Substitutions in an antibody against an ArnR1-like winged helix-turn-helix protein

The target is an ArnR1-like winged helix-turn-helix domain-containing protein from Thermoplasmata, possibly just one domain of it. Its site is mostly helical, joining the N-terminal stretch to two later segments.

Target sequence: MNFIIKLLIMEEGFVLSNKFRKVVFNELITSDANARDISKKHHIPLSAVERAIKDLEGAGLIKEDKDRYTLTKEGEKLAEKLKRQMI

The starting antibody Fv, numbered sequentially along each chain: VH: QVQLQESGPGLVKPSQTLSLTCTVSAYPISGIYFWNWIRQHPGKGLEWIGYIDGSGSTDYNPSLKSRVTISRDTSKNQFSLKLSSVTAADTAVYYCARSVGERGFQSWGQGTTLTVSS VL: DIQMTQSPSSLSASVGDRVTITCRASQNIDEVLAWYQQKPGKVPKPLIYSADTLNSGVPSRFSGSGSGTDFTLTISSLQPEDVATYFCHQFYDLPQTFGAGTKLELK

Predicted structure:
């Protein structure tokens, strides 16, 4: 198993093991968003969204761009993996 | 900002076991990161020794695997390298480093010099 | 093991020159390649990851390109503070491996 496959499996577990990381990551698959918008849309405390954002950003899966968040190249690879599993 | 600091002896005799510790501040070593040991021989390039990940799983360079153990102490937020049966060929600067995702080694310790001499 | 062949091993250039350093991987590594700068007596500093993405705080005169097996680091206009040894690093597969380095000097 090459290192990149091991990394993707570990990142998948990281996202799916926490409900707030899962909500935030899934939202960012479809659109750029800031924490406040995600909190309001999904009825989740702002502090929980902010923590999930820090976690995902620290893992290299999302990045900040002009006060909004978007997926990194690594995050896009994980998003593609997750979409295939939903079939 | 995460900071890493190596500690250990500067001098080790041949056939002994080198033991180095990396102390990590600002971020827990549990989680999604990889905690690496890398060495640089005098006037030469870099060699990846191995890592321990946030779950405690390890992978080692096959060239060193029979002599290497990487471990962690999550309560002290430290990870460690043991390299057994050292020879003069193990003389190098040893670095600890954190890697994140596909971004490579983003944070490095200052390095610690190990000299193997009788 | 994936071998990284870095060239040239050394070069001299003048301030203002465009400098190009290459790495070739012995097999496909996609874009899973990073570049590091190491000044004498200092630790390696991350410059570029994912072949083409600048790390925070890296001057815009640095750029990277490539995917698959052939990768390039470019300094568009050499500055005196760019004197260093440059390393490429693949971590697509284990063991992780580095190029042998390119020592860049001023003329």
């Amino acid at each position: 198993m090459n290192f990149i496959i091991k990394l993707l499996i570990m990142e998948e577990g990281f996202v799916l093991s926490n409900k707030f990381r899962k909500v935030v990551f899934n939202e960012l698959i479809t659109s750029d968003a800031n924490a406040r918008d995600i909190s309001k849309k999904h009825h989740i405390p702002l502090s929980a969204v902010e923590r999930a954002i820090k976690d995902l950003e620290g893992a290299g899966l999302i990045k900040e761009d002009k006060d909004r968040y978007t997926l990194t190249k690594e995050g896009e690879k994980l998003a593609e993996k997750l979409k295939r599993q939903m079939i | 900002q995460v900071q890493l600091q190596e500690s250990g002896p500067g001098l080790v005799k041949p056939s002994q076991t080198l033991s180095l510790t990396c102390t990590v501040s600002a971020y827990p070593i549990s989680g999604i990161y990889f905690w690496n040991w890398i060495r640089q021989h005098p006037g030469k390039g870099l060699e990846w020794i191995g890592y321990i990940d946030g779950s405690g799983s390890t992978d080692y360079n096959p060239s060193l695997k029979s002599r290497v153990t990487i471990s962690r102490d999550t309560s002290k937020n430290q990870f460690s390298l043991k390299l057994s049966s050292v020879t003069a060929a193990d003389t190098a600067v040893y670095y600890c480093a954190r890697s994140v995702g596909e971004r490579g080694f983003q944070s490095w310790g200052q390095g610690t010099t190990l000299t193997v001499s009788s | 093991d994936i071998q990284m062949t870095q060239s040239p091993s050394s070069l001299s250039a003048s301030v203002g020159d465009r400098v190009t350093i290459t790495c070739r991987a012995s097999q496909n590594i996609d874009e899973v390649l990073a570049w590091y700068q190491q000044k004498p007596g200092k630790v390696p500093k991350p410059l570029i990851y994912s072949a083409d993405t600048l790390n925070s705080g890296v001057p815009s005169r640095f750029s990277g390109s490539g995917s698959g097996t052939d990768f390039t680091l470019t300094i568009s206009s050499l500055q005196p503070e760019d004197v260093a040894t440059y390393f490429c690093h693949q971590f697509y597969d284990l063991p992780q491996t580095f190029g042998a380095g390119t020592k860049l000097e001023l003329k």

All structures and outcomes here are computer predictions, and no binding has been measured. Each trial is compared with the parent, the best design so far.

1. What follows from heavy-chain Ile29Thr with light-chain Phe91Ser? The modelled interface improves, and this becomes the parent. Position 29 has no steady target contact either way, while Ser91 touches target Phe3 just as the larger ring does. Heavy-chain Phe34 gains contact with target Lys6, but two other packing contacts lapse, so the contacts leave the gain unexplained.

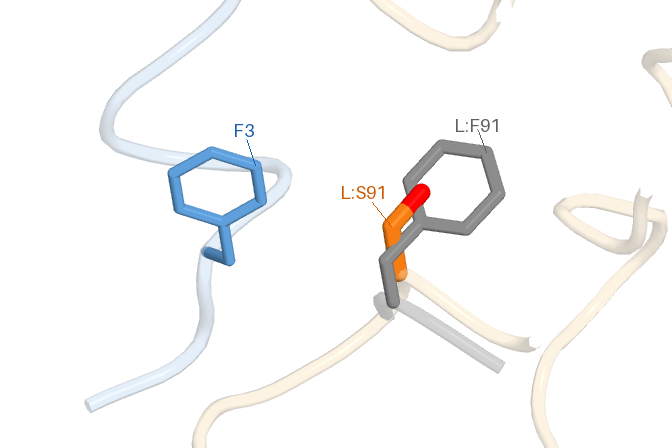
Light-chain Phe91Ser beside target Phe3, with the old side chain gray, the new one orange and target residues blue. Each close-up shows one of several predicted models, with close polar atoms joined by dashes; a bond that most other predictions lack is treated as absent in the text.

2. Does heavy-chain Gly101Ser with light-chain Tyr92Asp make a difference? The prediction is about level, and the parent stays. Ser101 turns a glancing contact into a hydrogen bond with target Glu11. Asp92 bonds to the backbone of target Met1, giving up tyrosine's backbone bonds to Phe3 and Ile4 and its packing against Ile4. Gains and losses may cancel.

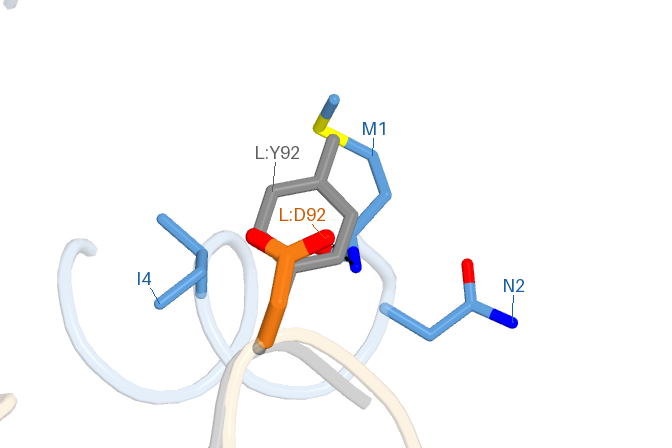
Light-chain Tyr92Asp with target Met1, Asn2 and Ile4.

3. How does heavy-chain Ile32Thr with light-chain Leu94Val fare? It comes out behind in the prediction. Thr32 keeps target Met10 and Phe14 and trades Glu11 for Ala59, while Val94 only grazes target Phe3, which leucine rests against. Both side chains shrink, and poorer coverage of nonpolar surface may outweigh two new hydrogen bonds to target Lys6.

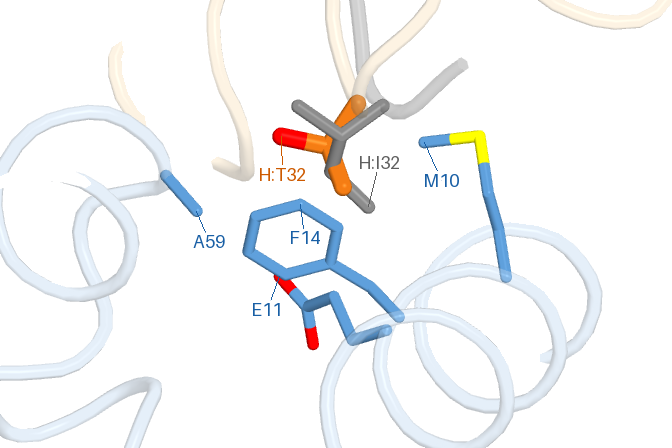
Heavy-chain Ile32Thr with target Met10, Glu11, Phe14 and Ala59.

4. What about heavy-chain Thr29His/Gly101Asp with light-chain Asp52Tyr? The modelled interface deteriorates sharply. Tyr52 forfeits aspartate's salt bridge to target Lys73, and position 29 still has no steady contact. Asp101 puts a negative charge where glycine lies near target Glu11 and Glu74, and neighboring heavy-chain Val100 and Glu102 each lose a contact. Either change in charge could be costly.

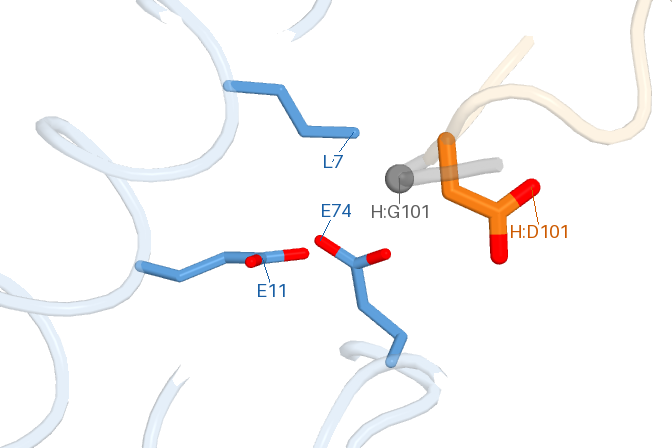
Heavy-chain Gly101Asp with target Leu7, Glu11 and Glu74.

5. Where does heavy-chain Ile32His/Phe34Ser lead? It is computed to be strongly unfavorable. Of isoleucine's partners, target Met10, Glu11 and Phe14, His32 retains only Phe14. Phe34 spans target Phe3, Lys6, Leu7 and Met10, whereas serine merely brushes Met10. The pair probably uncovers much of this hydrophobic helix face, and heavy-chain Asp53 also loses its salt bridge to Lys6.

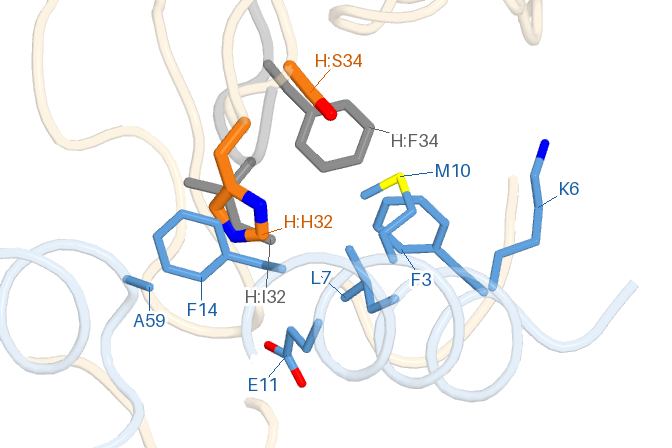
Heavy-chain Ile32His/Phe34Ser with target Phe3, Lys6, Leu7, Met10 and Phe14.

6. What does heavy-chain Ser30Thr with light-chain Thr53Asp do? It comes out ahead in the prediction and becomes the parent. With an extra methyl group, Thr30 settles against target Phe14, which serine only skims. Light-chain position 53 goes from no steady contact to salt bridges with target Lys63 and Lys73. Both changes suit their surroundings, and either may contribute.

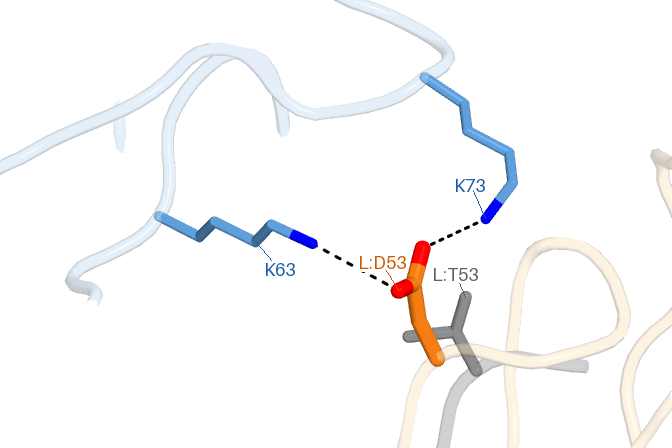
Light-chain Thr53Asp with target Lys63 and Lys73.

7. How does light-chain Ser91Leu/Gln96Met compare? The computed result is essentially unchanged, so the parent is kept. Met96 makes fuller contact with target Phe3 than glutamine does, but Leu91 makes less than serine. Light-chain Tyr92 and Asp93 lose packing while the heavy chain gains contacts, suggesting a redistribution with little net benefit.

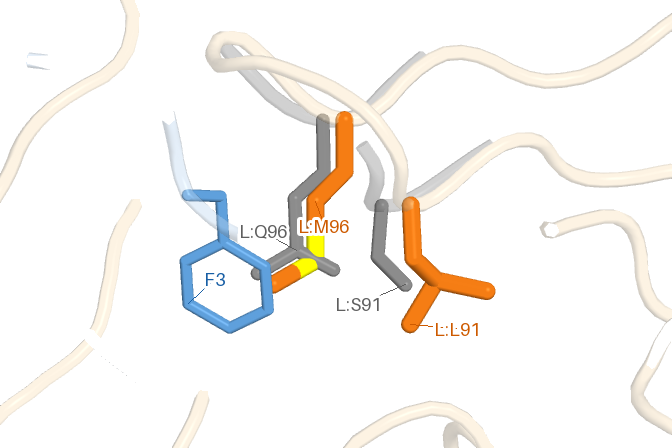
Light-chain Ser91Leu/Gln96Met around target Phe3.

8. What happens with heavy-chain Ile32Tyr and light-chain Glu31Gly? The pair is computed to be unfavorable. Tyrosine meets the same target residues as isoleucine: Met10, Glu11, Phe14 and Ala59. Glycine, however, gives up glutamate's contact with target Lys73 and salt bridge to Lys77. That loss may be the cost, although light-chain Asp30 takes over the bridge.

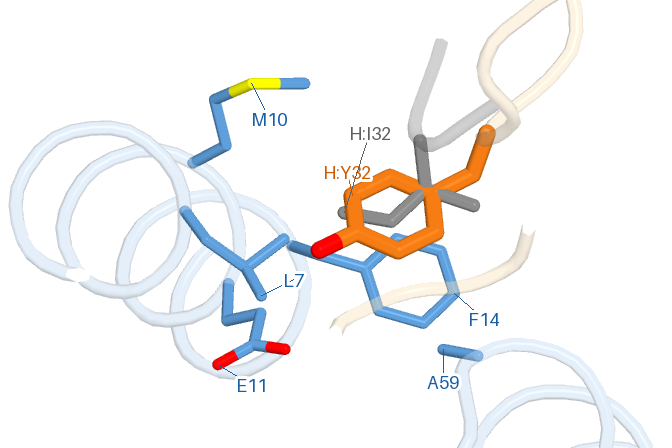
Heavy-chain Ile32Tyr with target Met10, Glu11, Phe14 and Ala59.

9. What is the effect of heavy-chain Phe34Asp with light-chain Asp53Tyr? The design falls far behind in the prediction. Its placement on the target is too uncertain to read new contacts. In the parent, Phe34 covers target Phe3, Lys6, Leu7 and Met10, while light-chain Asp53 bridges Lys63 and Lys73. Putting a charge on a greasy patch while removing one beside lysines plausibly harms both regions.

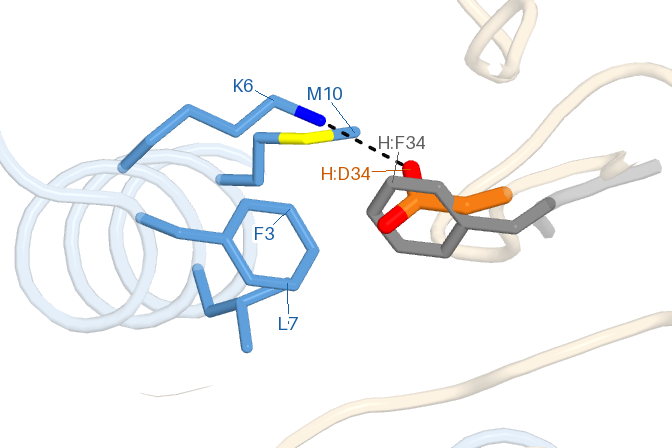
Heavy-chain Phe34Asp with target Phe3, Lys6, Leu7 and Met10.

10. How does heavy-chain Tyr51Trp with light-chain Asp93Gln turn out? The modelled interface deteriorates. Tryptophan, like tyrosine, lies against target Phe3, but Gln93 loses aspartate's contact with target Asn2. Light-chain Ser91 also loses its packing with Phe3, and light-chain Tyr92 its backbone bond there, hinting that either substitution unsettles the hold on the target's N-terminus.

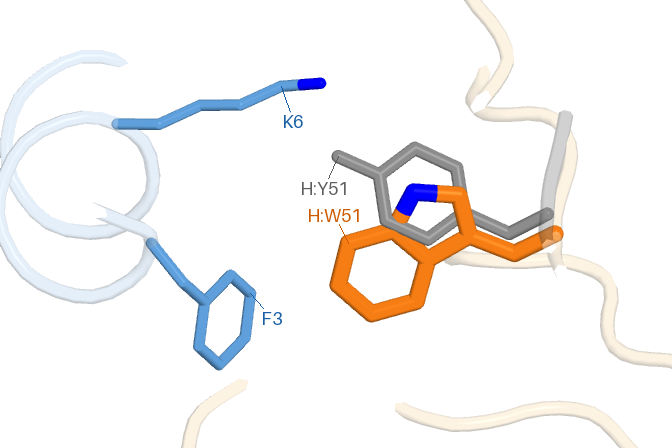
Heavy-chain Tyr51Trp with target Phe3 and Lys6.

11. And heavy-chain Tyr51Trp with light-chain Ser50Pro? This is computed to be strongly unfavorable. Trp51 again meets target Phe3, but heavy-chain Phe34 no longer does. Pro50 presses more closely than serine on target Lys73, while light-chain Glu31 loses contact with that lysine and light-chain Asp53 loses its bridge to it. Rigid proline may distort the loop, though its effect is not isolated.

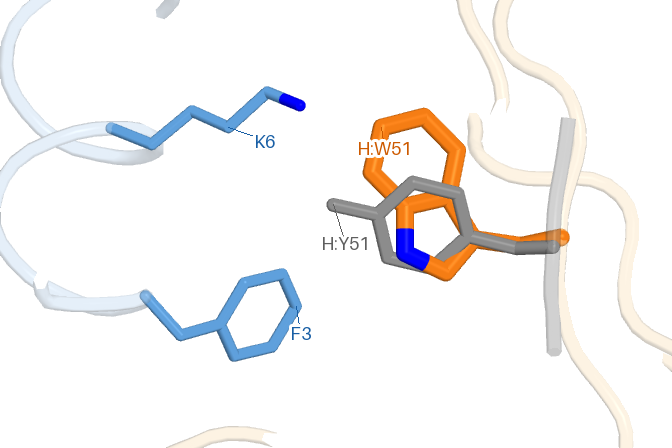
Heavy-chain Tyr51Trp beside target Phe3 and Lys6.

12. What comes of heavy-chain Tyr51Gln with light-chain Glu31Ile? It comes out behind in the prediction. Gln51 still touches target Phe3, though without an aromatic ring. Ile31 keeps contact with target Lys73 but cannot form a salt bridge to Lys77, which passes to light-chain Asp30. As in trial 8, that replacement bridge may be insufficient compensation.

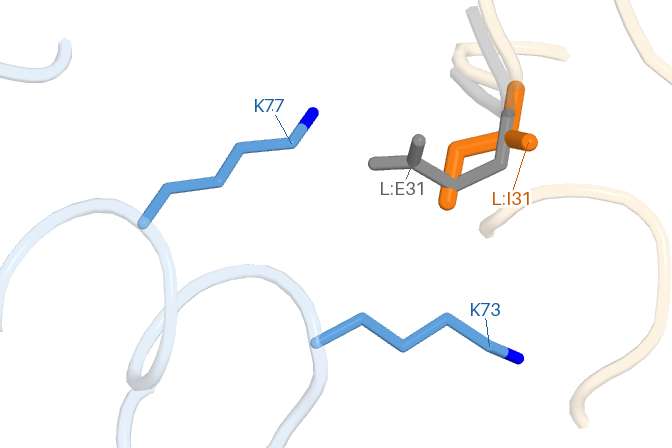
Light-chain Glu31Ile with target Lys73 and Lys77.

13. How do heavy-chain Gly31Ser/Arg103Lys and light-chain Ser91Leu perform together? They are computed to be favorable, and the design becomes the parent. Ser31 loses glycine's faint touch on target Met10, Lys103 sits more loosely against target Gly60 than arginine, and Leu91 keeps contact with target Phe3. The gain may be indirect: heavy-chain Tyr33 now contacts target Gly58 and hydrogen bonds to its backbone, and heavy-chain Asp53 reaches Met10. No single substitution can be credited.

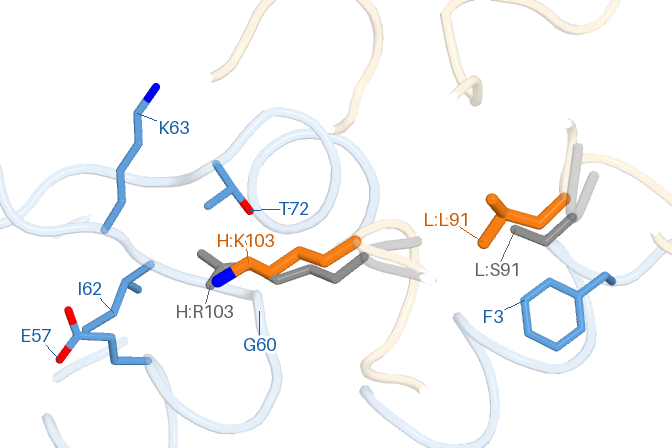
Heavy-chain Arg103Lys and light-chain Ser91Leu with target residues including Phe3, Gly60 and Lys63.

14. What does light-chain Tyr49Leu/Asp53Val bring? The modelled interface deteriorates. Neither new residue contacts the target steadily. Framework Tyr49 only brushes target Lys63 and Thr72, whereas Asp53 bridges Lys63 and Lys73. Losing the acid is the likelier cause, consistent with trials 6 and 9.

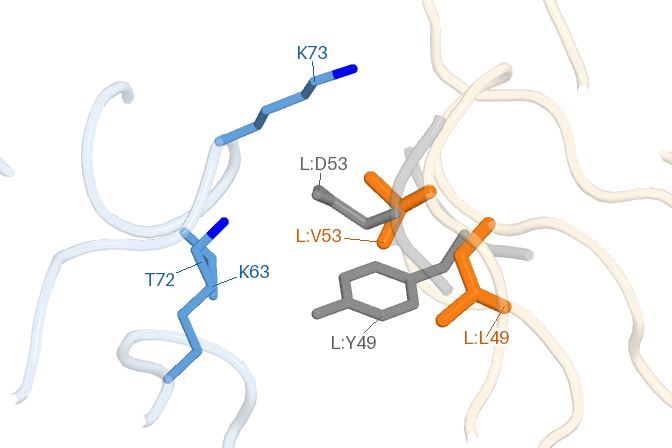
Light-chain Tyr49Leu/Asp53Val with target Lys63, Thr72 and Lys73.

15. How does the prediction treat heavy-chain Ile32Leu/Gly101Lys with light-chain Tyr92Leu? The design comes out far behind. Leu32 keeps isoleucine's contacts and adds target Glu11. Where glycine makes only light contact, Lys101 bridges Glu11 and reaches target Leu7, Ala59 and Glu74. Yet Leu92 loses target Ile4, and heavy-chain Tyr33, Val100 and Glu102 all lose packing. The long lysine may crowd its neighbors, though the contacts do not clearly explain so large a drop.

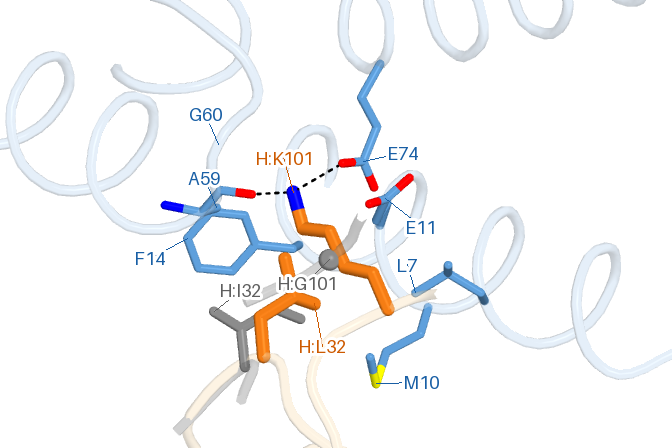
Heavy-chain Ile32Leu/Gly101Lys with target Leu7, Met10, Glu11, Phe14, Ala59 and Glu74.

16. What results from heavy-chain Phe34Trp/Tyr51Lys/Gly101Asp? The combination is computed to be strongly unfavorable. No reliable arrangement of the complex emerges, so only the parent's contacts offer clues. Tryptophan may overfill the space against target Phe3, Leu7 and Met10, lysine may repel target Lys6, and aspartate may repel target Glu11 and Glu74.

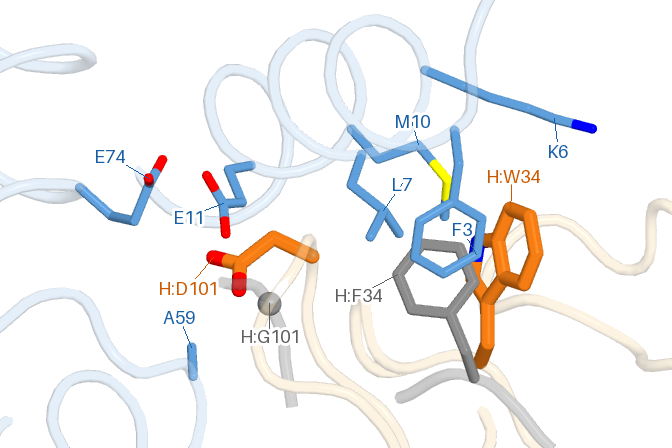
Heavy-chain Phe34Trp/Gly101Asp with target Phe3, Leu7, Met10, Glu11 and Glu74.

The best design is that of trial 13, carrying heavy-chain Ile29Thr/Ser30Thr/Gly31Ser/Arg103Lys and light-chain Thr53Asp/Phe91Leu. It is computed to be far better than the start, with a confidently modelled interface.

Final sequence: VH: QVQLQESGPGLVKPSQTLSLTCTVSAYPTTSIYFWNWIRQHPGKGLEWIGYIDGSGSTDYNPSLKSRVTISRDTSKNQFSLKLSSVTAADTAVYYCARSVGEKGFQSWGQGTTLTVSS VL: DIQMTQSPSSLSASVGDRVTITCRASQNIDEVLAWYQQKPGKVPKPLIYSADDLNSGVPSRFSGSGSGTDFTLTISSLQPEDVATYFCHQLYDLPQTFGAGTKLELK

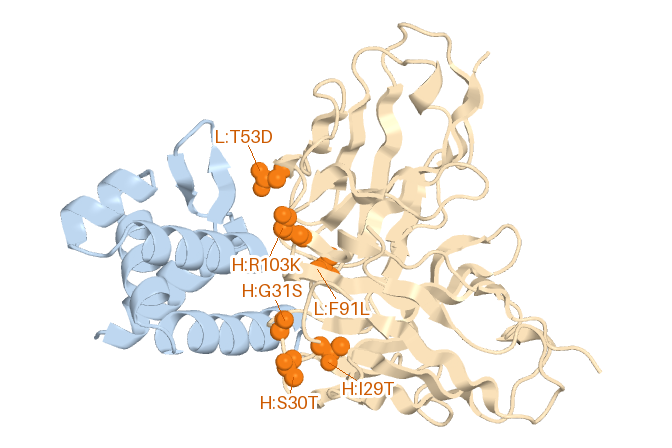
The final complex, with the target pale blue, the binder pale orange and side chains that differ from the start as orange spheres.

What, then, does this target want? The predictions favor nonpolar cover for its N-terminal helix: heavy-chain Ile32 against target Met10 and Phe14, heavy-chain Phe34 across target Phe3, Leu7 and Met10, and heavy-chain Tyr51 and light-chain Leu94 around Phe3. Light-chain Tyr92 adds a backbone bond to Phe3 and contact with target Ile4, while light-chain position 91 accepts serine or leucine.

They also favor acids facing the target's lysines: heavy-chain Asp53 and Asp59 at Lys6, light-chain Asp52 and Asp53 at Lys73, the latter also reaching Lys63, and light-chain Glu31 and heavy-chain Glu102 at Lys77.

Because every trial combines substitutions, the cautions are inferences. The predictions favor keeping heavy-chain position 101 small and uncharged, and they disfavor replacing heavy-chain Ile32, Phe34 or Tyr51, removing the light-chain acids at 31, 52 and 53, or placing proline at light-chain position 50.